Scientist: The target is an AsnC family protein from Bacillota: MAKRPTMKQLQMNDQQQSKQLAKLTQELNDLKAKSTHTDERLKNLERREIITLLQEKNIPGSSKYRYTYEEIAEIVGTSPSTVARIAKEEGISRRTYKVL

The starting minibinder is: SLNPGELEEKLAEMLGQVDEIVRAIVEAASPEERPFYMRMLLRIIASWRPNYPREMIEALFERAVERALELSGDEELARRAEKFARYLLNN

Predicted complex (target, then binder):
């Protein structure tokens, strides 16, 4: 269970939270201003999310990844082979190809 | 540390921020893009988990899912968001 924050911790948290929300808000504002929705835009979002989830650790500083390829595929709504392909293309594959 | 009243005021502020962002998601993103932005919002909220009581994080998740359904009318969007929110709470 988390401890209640101090006033100083709350102020630092507010700054960090505001920055996170501002980035998302700015992206949504830019998206709205462009007014076009394309298959390429959707594919880029899917790829971004897969890359993000591939790199997330279960605890900050941990060597253990938070999500398996199968979990990422289920979250995003794609196949594990698509996740693996993107991981390879981005140079963050977890698989060692023991192609004999 | 914040007293209960200060935490309640902070929660009300954060709930308002969630409302605004979910509205922006529904208005700016296509139906196919909305799940991706909802998951972005939910992961941001999850990152605040060490800093606040668990029930505050749960309330923010619930609000995001509720507003997604209310504003979009899309039950599948809300179901997927709720499933991911539960995943974030349990992992």
């Amino acid at each position: 269970m988390a401890k209640r924050p101090t006033m100083k911790q709350l102020q630092m948290n507010d700054q960090q939270q505001s920055k996170q929300l501002a980035k998302l808000t700015q992206e949504l504002n830019d998206l709205k201003a462009k007014s076009t929705h394309t298959d390429e835009r959707l594919k880029n979002l899917e790829r971004r999310e897969i890359i993000t989830l591939l790199q997330e650790k279960n605890i900050p500083g941990s060597s253990k990844y938070r999500y398996t390829y199968e979990e990422i595929a289920e979250i995003v709504g794609t196949s594990p082979s698509t996740v693996a392909r993107i991981a390879k293309e981005e140079g963050i594959s977890r698989r060692t190809y023991k192609v004999l | 540390s914040l007293n209960p009243g200060e935490l309640e005021e902070k929660l009300a502020e954060m709930l308002g921020q969630v409302d605004e962002i979910v509205r922006a998601i529904v208005e700016a993103a296509s139906p196919e893009e909305r799940p991706f932005y909802m998951r972005m919002l939910l992961r941001i909220i999850a990152s605040w988990r060490p800093n606040y009581p668990r029930e505050m994080i749960e309330a923010l998740f619930e609000r995001a899912v509720e507003r997604a359904l209310e504003l979009s009318g899309d039950e599948e969007l809300a179901r997927r968001a709720e499933k991911f929110a539960r995943y974030l709470l349990n992992n």

All structures and mutation effects here are computed predictions, not measurements.

The first mutant is R39M/R43Y. Binder Arg39 forms a salt bridge with target Glu49 and a hydrogen bond to the backbone of target Ile75, while binder Arg43 rests on target Leu53. Where does it land relative to our reference, the starting design?

Colleague: Far below it in predicted binding. The binder cannot be placed reliably, so the new contacts are unknown. Removing positive charge beside target Glu49 is a plausible cause, but the mutations' effects cannot be separated.

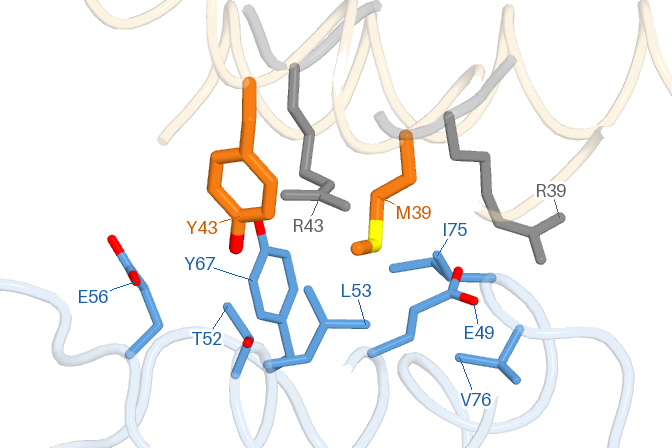
R39M/R43Y near target Glu49, Leu53, Glu56 and Ile75, with old side chains gray, new ones orange and target residues blue. Only one of the repeated predictions is pictured each time, with dashes for its possible hydrogen bonds; a bond that most other predictions lack is treated as absent in the text.

Scientist: Binder Glu32 touches target Leu42, and binder Tyr37 lies among target Leu24, Leu28, Leu31 and Leu45, hydrogen bonding to Glu27. Binder Arg39 pairs with target Glu49, and binder Ile44 meets target Gln20 and Leu24. Does E32Q/Y37T/R39Q/I44K improve binding?

Colleague: No, predicted binding is much worse, with no dependable bound arrangement. Losing nonpolar packing and a salt bridge together probably removes too much support.

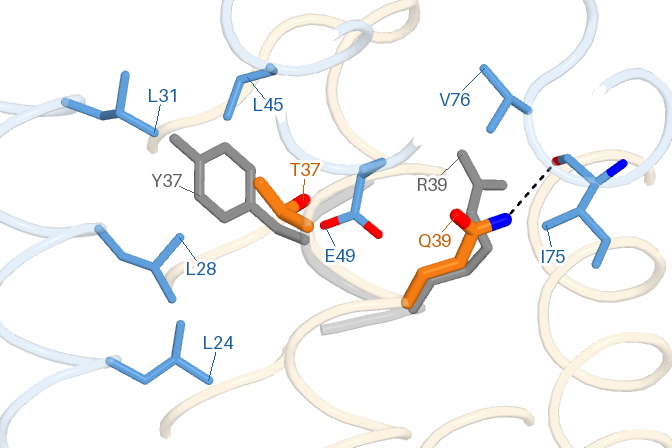
Y37T/R39Q near target Leu28, Leu45, Glu49 and Ile75.

Scientist: Binder Ala28 sits against target Leu28 and Lys32, and binder Glu33 engages target His37, Arg41 and Leu45. Your verdict on A28L/E33P: tighter, looser or the same?

Colleague: Looser, by prediction. The complex is too uncertain to read, but proline cannot keep the salt bridge to target Arg41, and leucine may crowd the space alanine occupies.

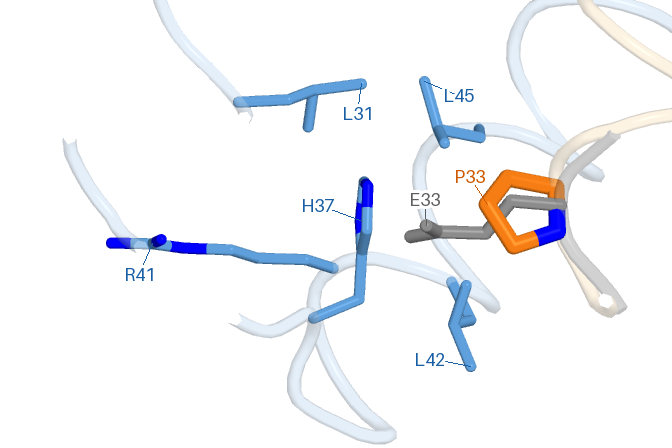
E33P near target His37, Arg41 and Leu45.

Scientist: Phe36, in the binder's second helix, leans on target Leu45 and Glu46. Would F36V be a step backward?

Colleague: No, a predicted step forward, and it becomes the reference. Valine touches target Leu45 and Glu49. Binder Arg43 gains a salt bridge to target Glu56, and binder Ala28 reaches target Leu31, though binder Arg39 loses packing against target Glu49. The smaller side chain may let the helices settle together more comfortably.

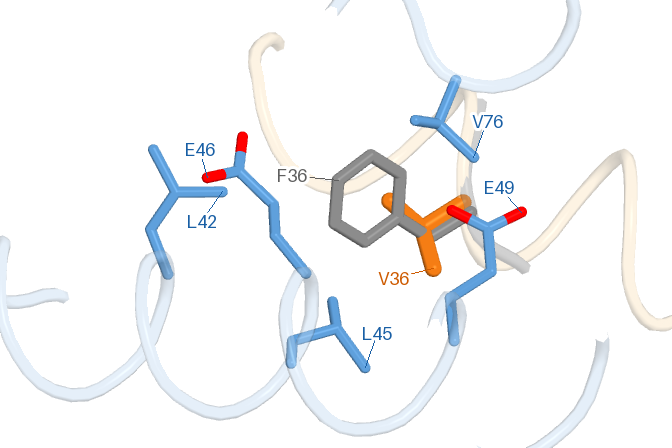
F36V near target Leu45, Glu46 and Glu49.

Scientist: In the binder's first helix, Leu11 has no lasting target contact, Met14 grazes target Gln17, and Ala24 touches target Leu28. In its second, Ser47 hydrogen bonds to target Gln20. Where does L11F/M14L/A24L/S47R land?

Colleague: Above the reference in predicted binding, so all four mutations carry forward. Binder Arg47 forms a salt bridge with target Glu56, lies against Gln17 and makes a backbone hydrogen bond with Asn13. Binder Leu24 covers target Leu28 and Asn29, while binder Lys10 loses its salt bridge to target Asp14. Binder Phe11 and Leu14 hardly engage the target, making the other two mutations likelier contributors, though none is tested alone.

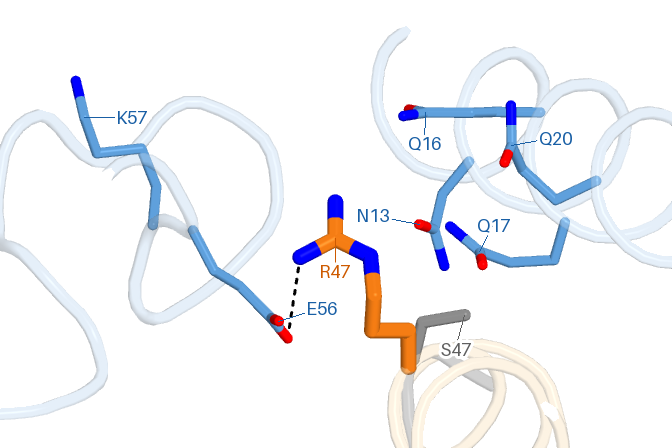
S47R near target Asn13, Gln17, Gln20 and Glu56.

Scientist: Binder Val36 contacts target Leu45 and Glu49, and binder Pro50 meets target Pro60. Does V36R/P50W make it bind better?

Colleague: No, it is predicted to bind worse. The arginine forms salt bridges with target Glu46 and Glu49, and the tryptophan reaches target Pro5, Ile59 and Pro60. However, binder Arg43 loses its bridge to target Glu56, and binder Arg49 approaches the like-charged target Arg66. Those changes may outweigh the attractive local gains.

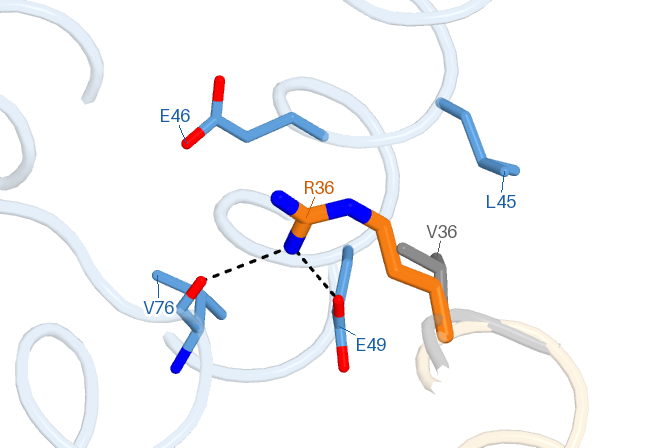
V36R near target Leu45, Glu46, Glu49 and Val76.

Scientist: Binder Glu20 only brushes target Thr25, as binder Leu41 does target Leu21 and Leu24. Is E20K/L41F tighter, looser or the same?

Colleague: About the same, as modelled, so the reference stays. The lysine remains peripheral. The phenylalanine sits more fully against both target leucines, but binder Ile21 loses target Leu24, perhaps trading one nonpolar contact for another.

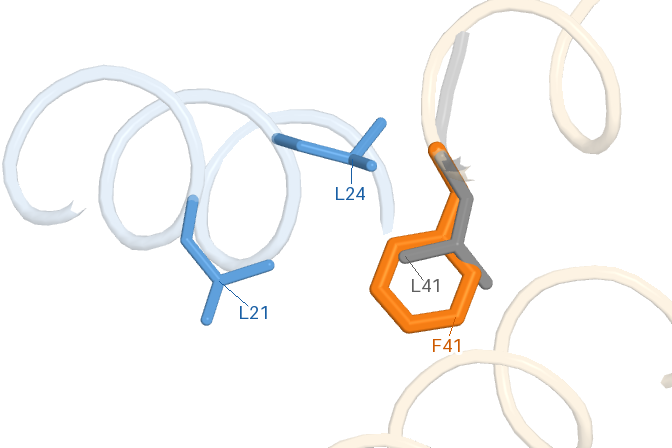
L41F near target Leu21 and Leu24.

Scientist: Arg67, in the binder's third helix, has no consistent contact with the target. Would R67K set us back?

Colleague: No, the prediction is more like standing still, and the mutation is not kept. Lysine makes no lasting contact either, and preserving the charge away from the interface would be expected to change little.

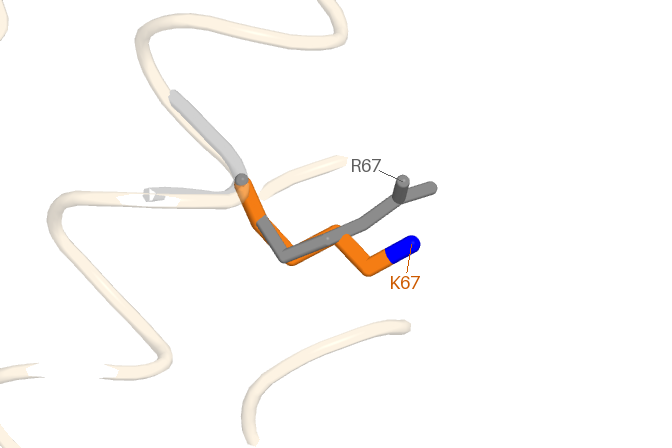
R67K, with no target residue close enough to be drawn.

Scientist: Binder Arg23 sits near the like-charged target Lys32, and binder Tyr37 still occupies the target's leucine patch beside Glu27. Where does R23K/Y37E fall relative to the reference?

Colleague: Below it, in the prediction. The lysine has no stable target contact. The glutamate pairs with target Arg41 but gives up target Leu24, Glu27 and Leu31, and binder Arg43 loses its bridge to target Glu56. A new salt bridge may not repay the cost of putting a charge among leucines.

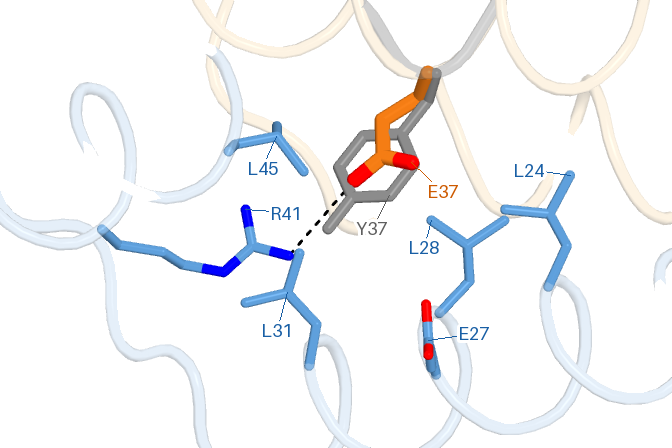
Y37E near target Leu24, Leu28, Leu31, Arg41 and Leu45.

Scientist: Binder Leu14 skims target Leu21, and Ser30, in a binder loop, rests on target His37. Does L14I/S30E strengthen binding?

Colleague: No, computed binding stays about the same, and the reference holds. Both new residues keep much the same contacts, suggesting some tolerance at these positions.

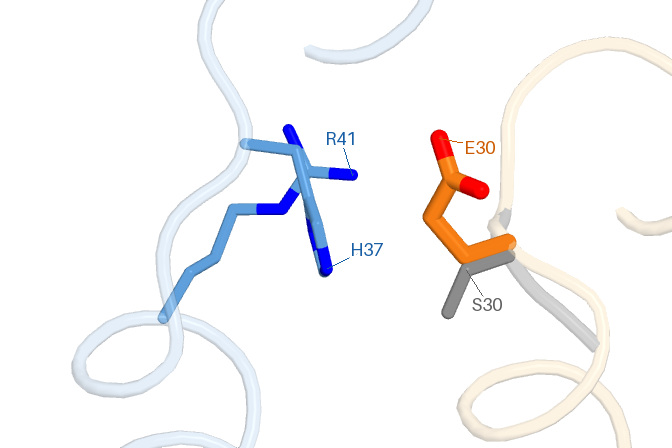
S30E near target His37 and Arg41.

Scientist: Binder Ser30 touches target His37, while binder Asn51 hydrogen bonds to target Asn13 and the Leu10 backbone, and lies against Asp14. What is the verdict on S30Q/N51D?

Colleague: Predicted binding is looser. The glutamine keeps target His37. The aspartate keeps target Asn13 but loses the backbone bond, and binder Arg47 loses its own backbone bond with that asparagine. Since position 30 appears to tolerate glutamate, I suspect N51D, which removes an amide hydrogen bond donor and puts negative charge near target Asp14.

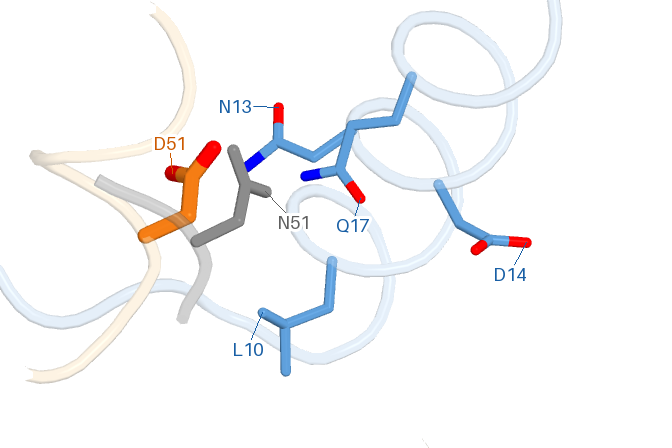
N51D near target Leu10, Asn13 and Asp14.

Scientist: Binder Leu24 covers target Leu28 and Asn29, and binder Ile44 nestles against target Gln17, Gln20 and Leu21. Would L24I/I44N be a step backward?

Colleague: Yes, modelled binding worsens. Binder Ile24 keeps only target Leu28. Binder Asn44 hydrogen bonds to target Gln17 and Leu21 but leaves Gln20. Such bonds replace ones the amide could make with water, so they may be worth less than isoleucine's packing, though either mutation could be responsible.

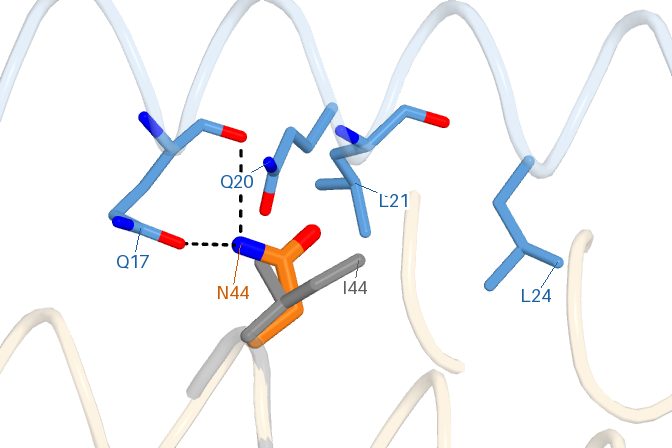
I44N near target Gln17, Gln20 and Leu21.

Scientist: Binder Leu41 lightly contacts target Leu21 and Leu24, and binder Pro50 sits on target Pro60. Where does L41K/P50T land?

Colleague: Below the reference in predicted binding. The lysine lies against target Leu21, while the threonine only grazes target Pro5, Leu10 and Asn13. Binder Trp48 loses target Ser18 and Leu21, and binder Ile44 loses target Gln17. A charge near the leucines, or the loss of proline's shape, may unsettle this packing.

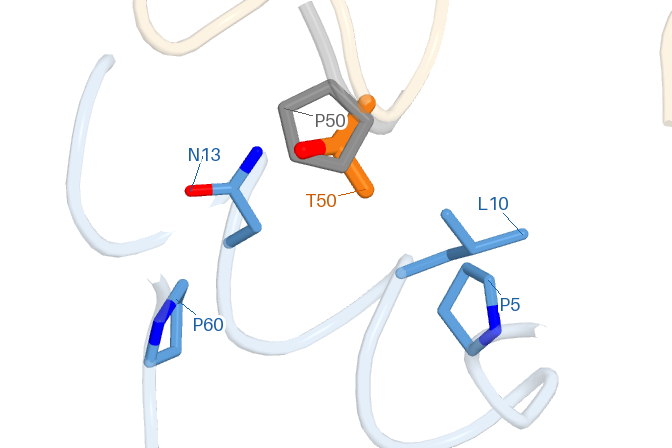
P50T near target Pro5, Leu10, Asn13 and Pro60.

Scientist: Binder Glu33 pairs with target Arg41 and touches Leu45, while binder Met40 meets target Leu24. Does E33P/M40A bind better?

Colleague: No, it is predicted to bind far worse. The proline makes only glancing contacts with target His37, Leu42 and Leu45, and the salt bridge is gone. The alanine still touches target Leu24 but offers less surface. Both mutants containing E33P lose ground, which implicates that bridge without isolating it.

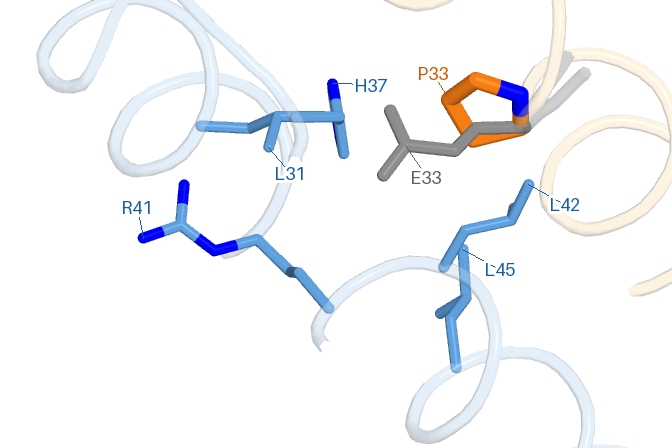
E33P near target His37, Arg41, Leu42 and Leu45.

Scientist: Binder Tyr37 contacts the target's leucine patch and Glu27, and the binder's terminal Asn91 makes a backbone hydrogen bond with target Arg66. Tighter, looser or the same for Y37R/N91S?

Colleague: Much looser, as computed. The serine still hydrogen bonds to target Arg66. The new arginine pairs with target Glu27, but loses target Leu24 and Leu31 and sits near the positive Arg41. Taken with Y37E, this suggests that neither charge suits the patch.

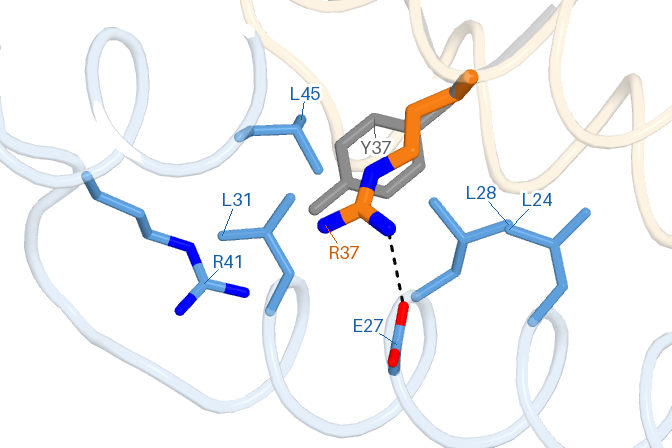
Y37R near target Glu27, Leu28, Arg41 and Leu45.

Scientist: Binder Glu20 brushes target Thr25, and binder Val36 touches target Leu45 and Glu49. Binder Glu33 and Arg43 pair with target Arg41 and Glu56, respectively. Would E20A/E33G/V36L/R43Y be a step backward?

Colleague: Yes, a large one in predicted binding. The alanine and glycine make little or no contact, and the leucine keeps only target Leu45. The tyrosine hydrogen bonds to target Glu49 and touches Leu53. Both salt bridges vanish, as does that between binder Arg47 and target Glu56, so lost charge pairing is a likely cause.

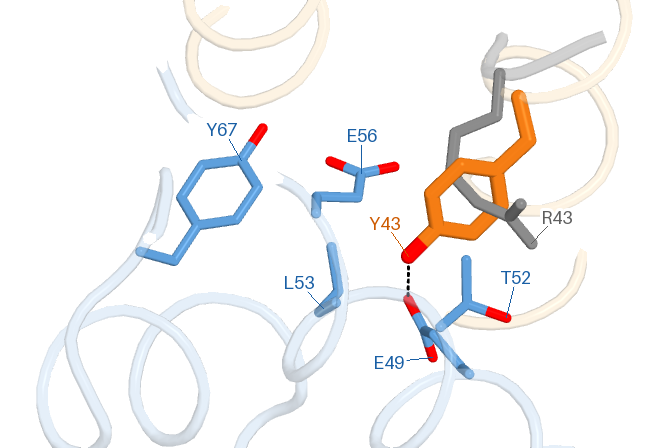
R43Y near target Glu49, Leu53 and Glu56.

Scientist: Binder Ser30 and Glu32 touch target His37 and Leu42, respectively. Binder Asn51 hydrogen bonds to target Leu10 and Asn13, and binder Leu88 skims target Arg66 and Tyr67. Where does S30L/E32A/N51V/L88F land?

Colleague: Far below the reference, by prediction. The leucine shifts to target Thr38 and Arg41, the alanine scarcely reaches target Leu42, and the phenylalanine meets target Tyr67 and Ile75. The valine keeps asparagine's neighbors without its hydrogen bonds, and binder Arg43 loses target Leu53. The missing bonds may matter, as with N51D, but any of these mutations could contribute.

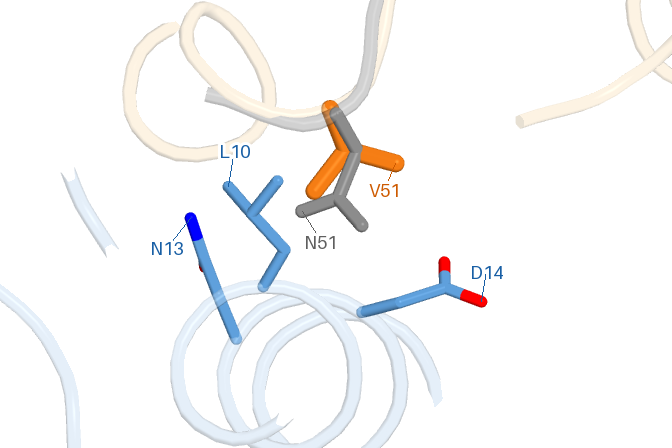
N51V near target Leu10, Asn13 and Asp14.

Scientist: Binder Tyr37 spans the target's leucine patch and bonds to Glu27. Tyr87, in the binder's fourth helix, rests on target Tyr67 and hydrogen bonds to Glu71. Does Y37I/Y87W improve binding?

Colleague: Yes, predicted binding goes up, and this becomes the reference. The isoleucine touches only target Leu28, while the tryptophan spreads across target Tyr67, Glu71 and Ile75. Binder Ala28 gains a backbone hydrogen bond with target Arg41, and binder Arg43 bonds to target Thr52. Isoleucine may suffice because it keeps the patch nonpolar while the larger ring adds packing elsewhere, but neither mutation can take the credit alone.

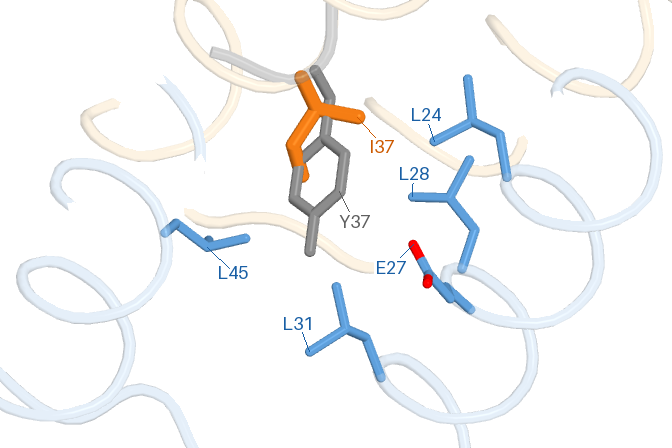
Y37I near target Leu24, Glu27, Leu28, Leu31 and Leu45.

Scientist: Which design comes out best overall?

Colleague: The one carrying L11F/M14L/A24L/F36V/Y37I/S47R/Y87W. It is predicted to bind far better than the start, with a confidently modelled interface. Its sequence is: SLNPGELEEKFAELLGQVDEIVRLIVEAASPEERPVIMRMLLRIIARWRPNYPREMIEALFERAVERALELSGDEELARRAEKFARWLLNN

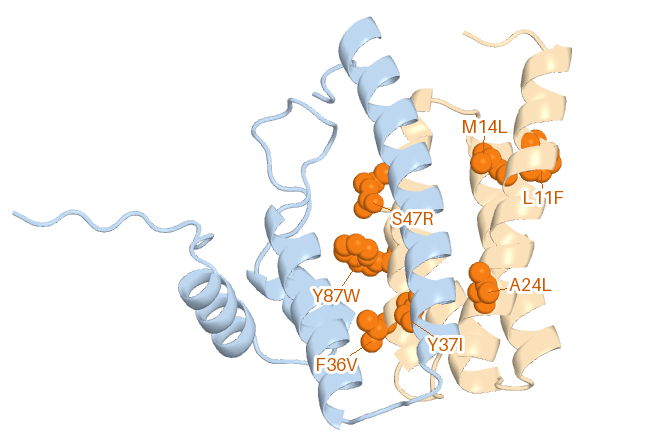
The final complex, with the target pale blue, the binder pale orange and side chains that differ from the start as orange spheres.

Scientist: What does this target want from a binder?

Colleague: The predictions favor nonpolar packing along the target's helices, supported by well-placed charges. Binder Ile21, Leu24, Ile25, Ile37, Ile44 and Trp48 cover the stretch containing target Leu21, Leu24 and Leu28. The binder's aromatic Phe84 and Trp87 cover the surface around target Tyr67 and Ile75. At binder position 36, compact valine is favored over phenylalanine, the only gain traced to a single mutation.

They also favor binder Glu33 opposite target Arg41, binder Arg39 opposite target Glu49, and binder Arg43 and Arg47 opposite target Glu56. At binder position 51, they prefer an amide that can hydrogen bond to target Asn13 and the Leu10 backbone.

With the caution that these mutations come in combinations, the predictions argue against charge at binder positions 36, 37 and 41, polar residues at 44, and replacing binder Glu33, Arg39, Arg43 or Asn51. They give little reason to add a salt bridge at the expense of packing or charge pairs already in place.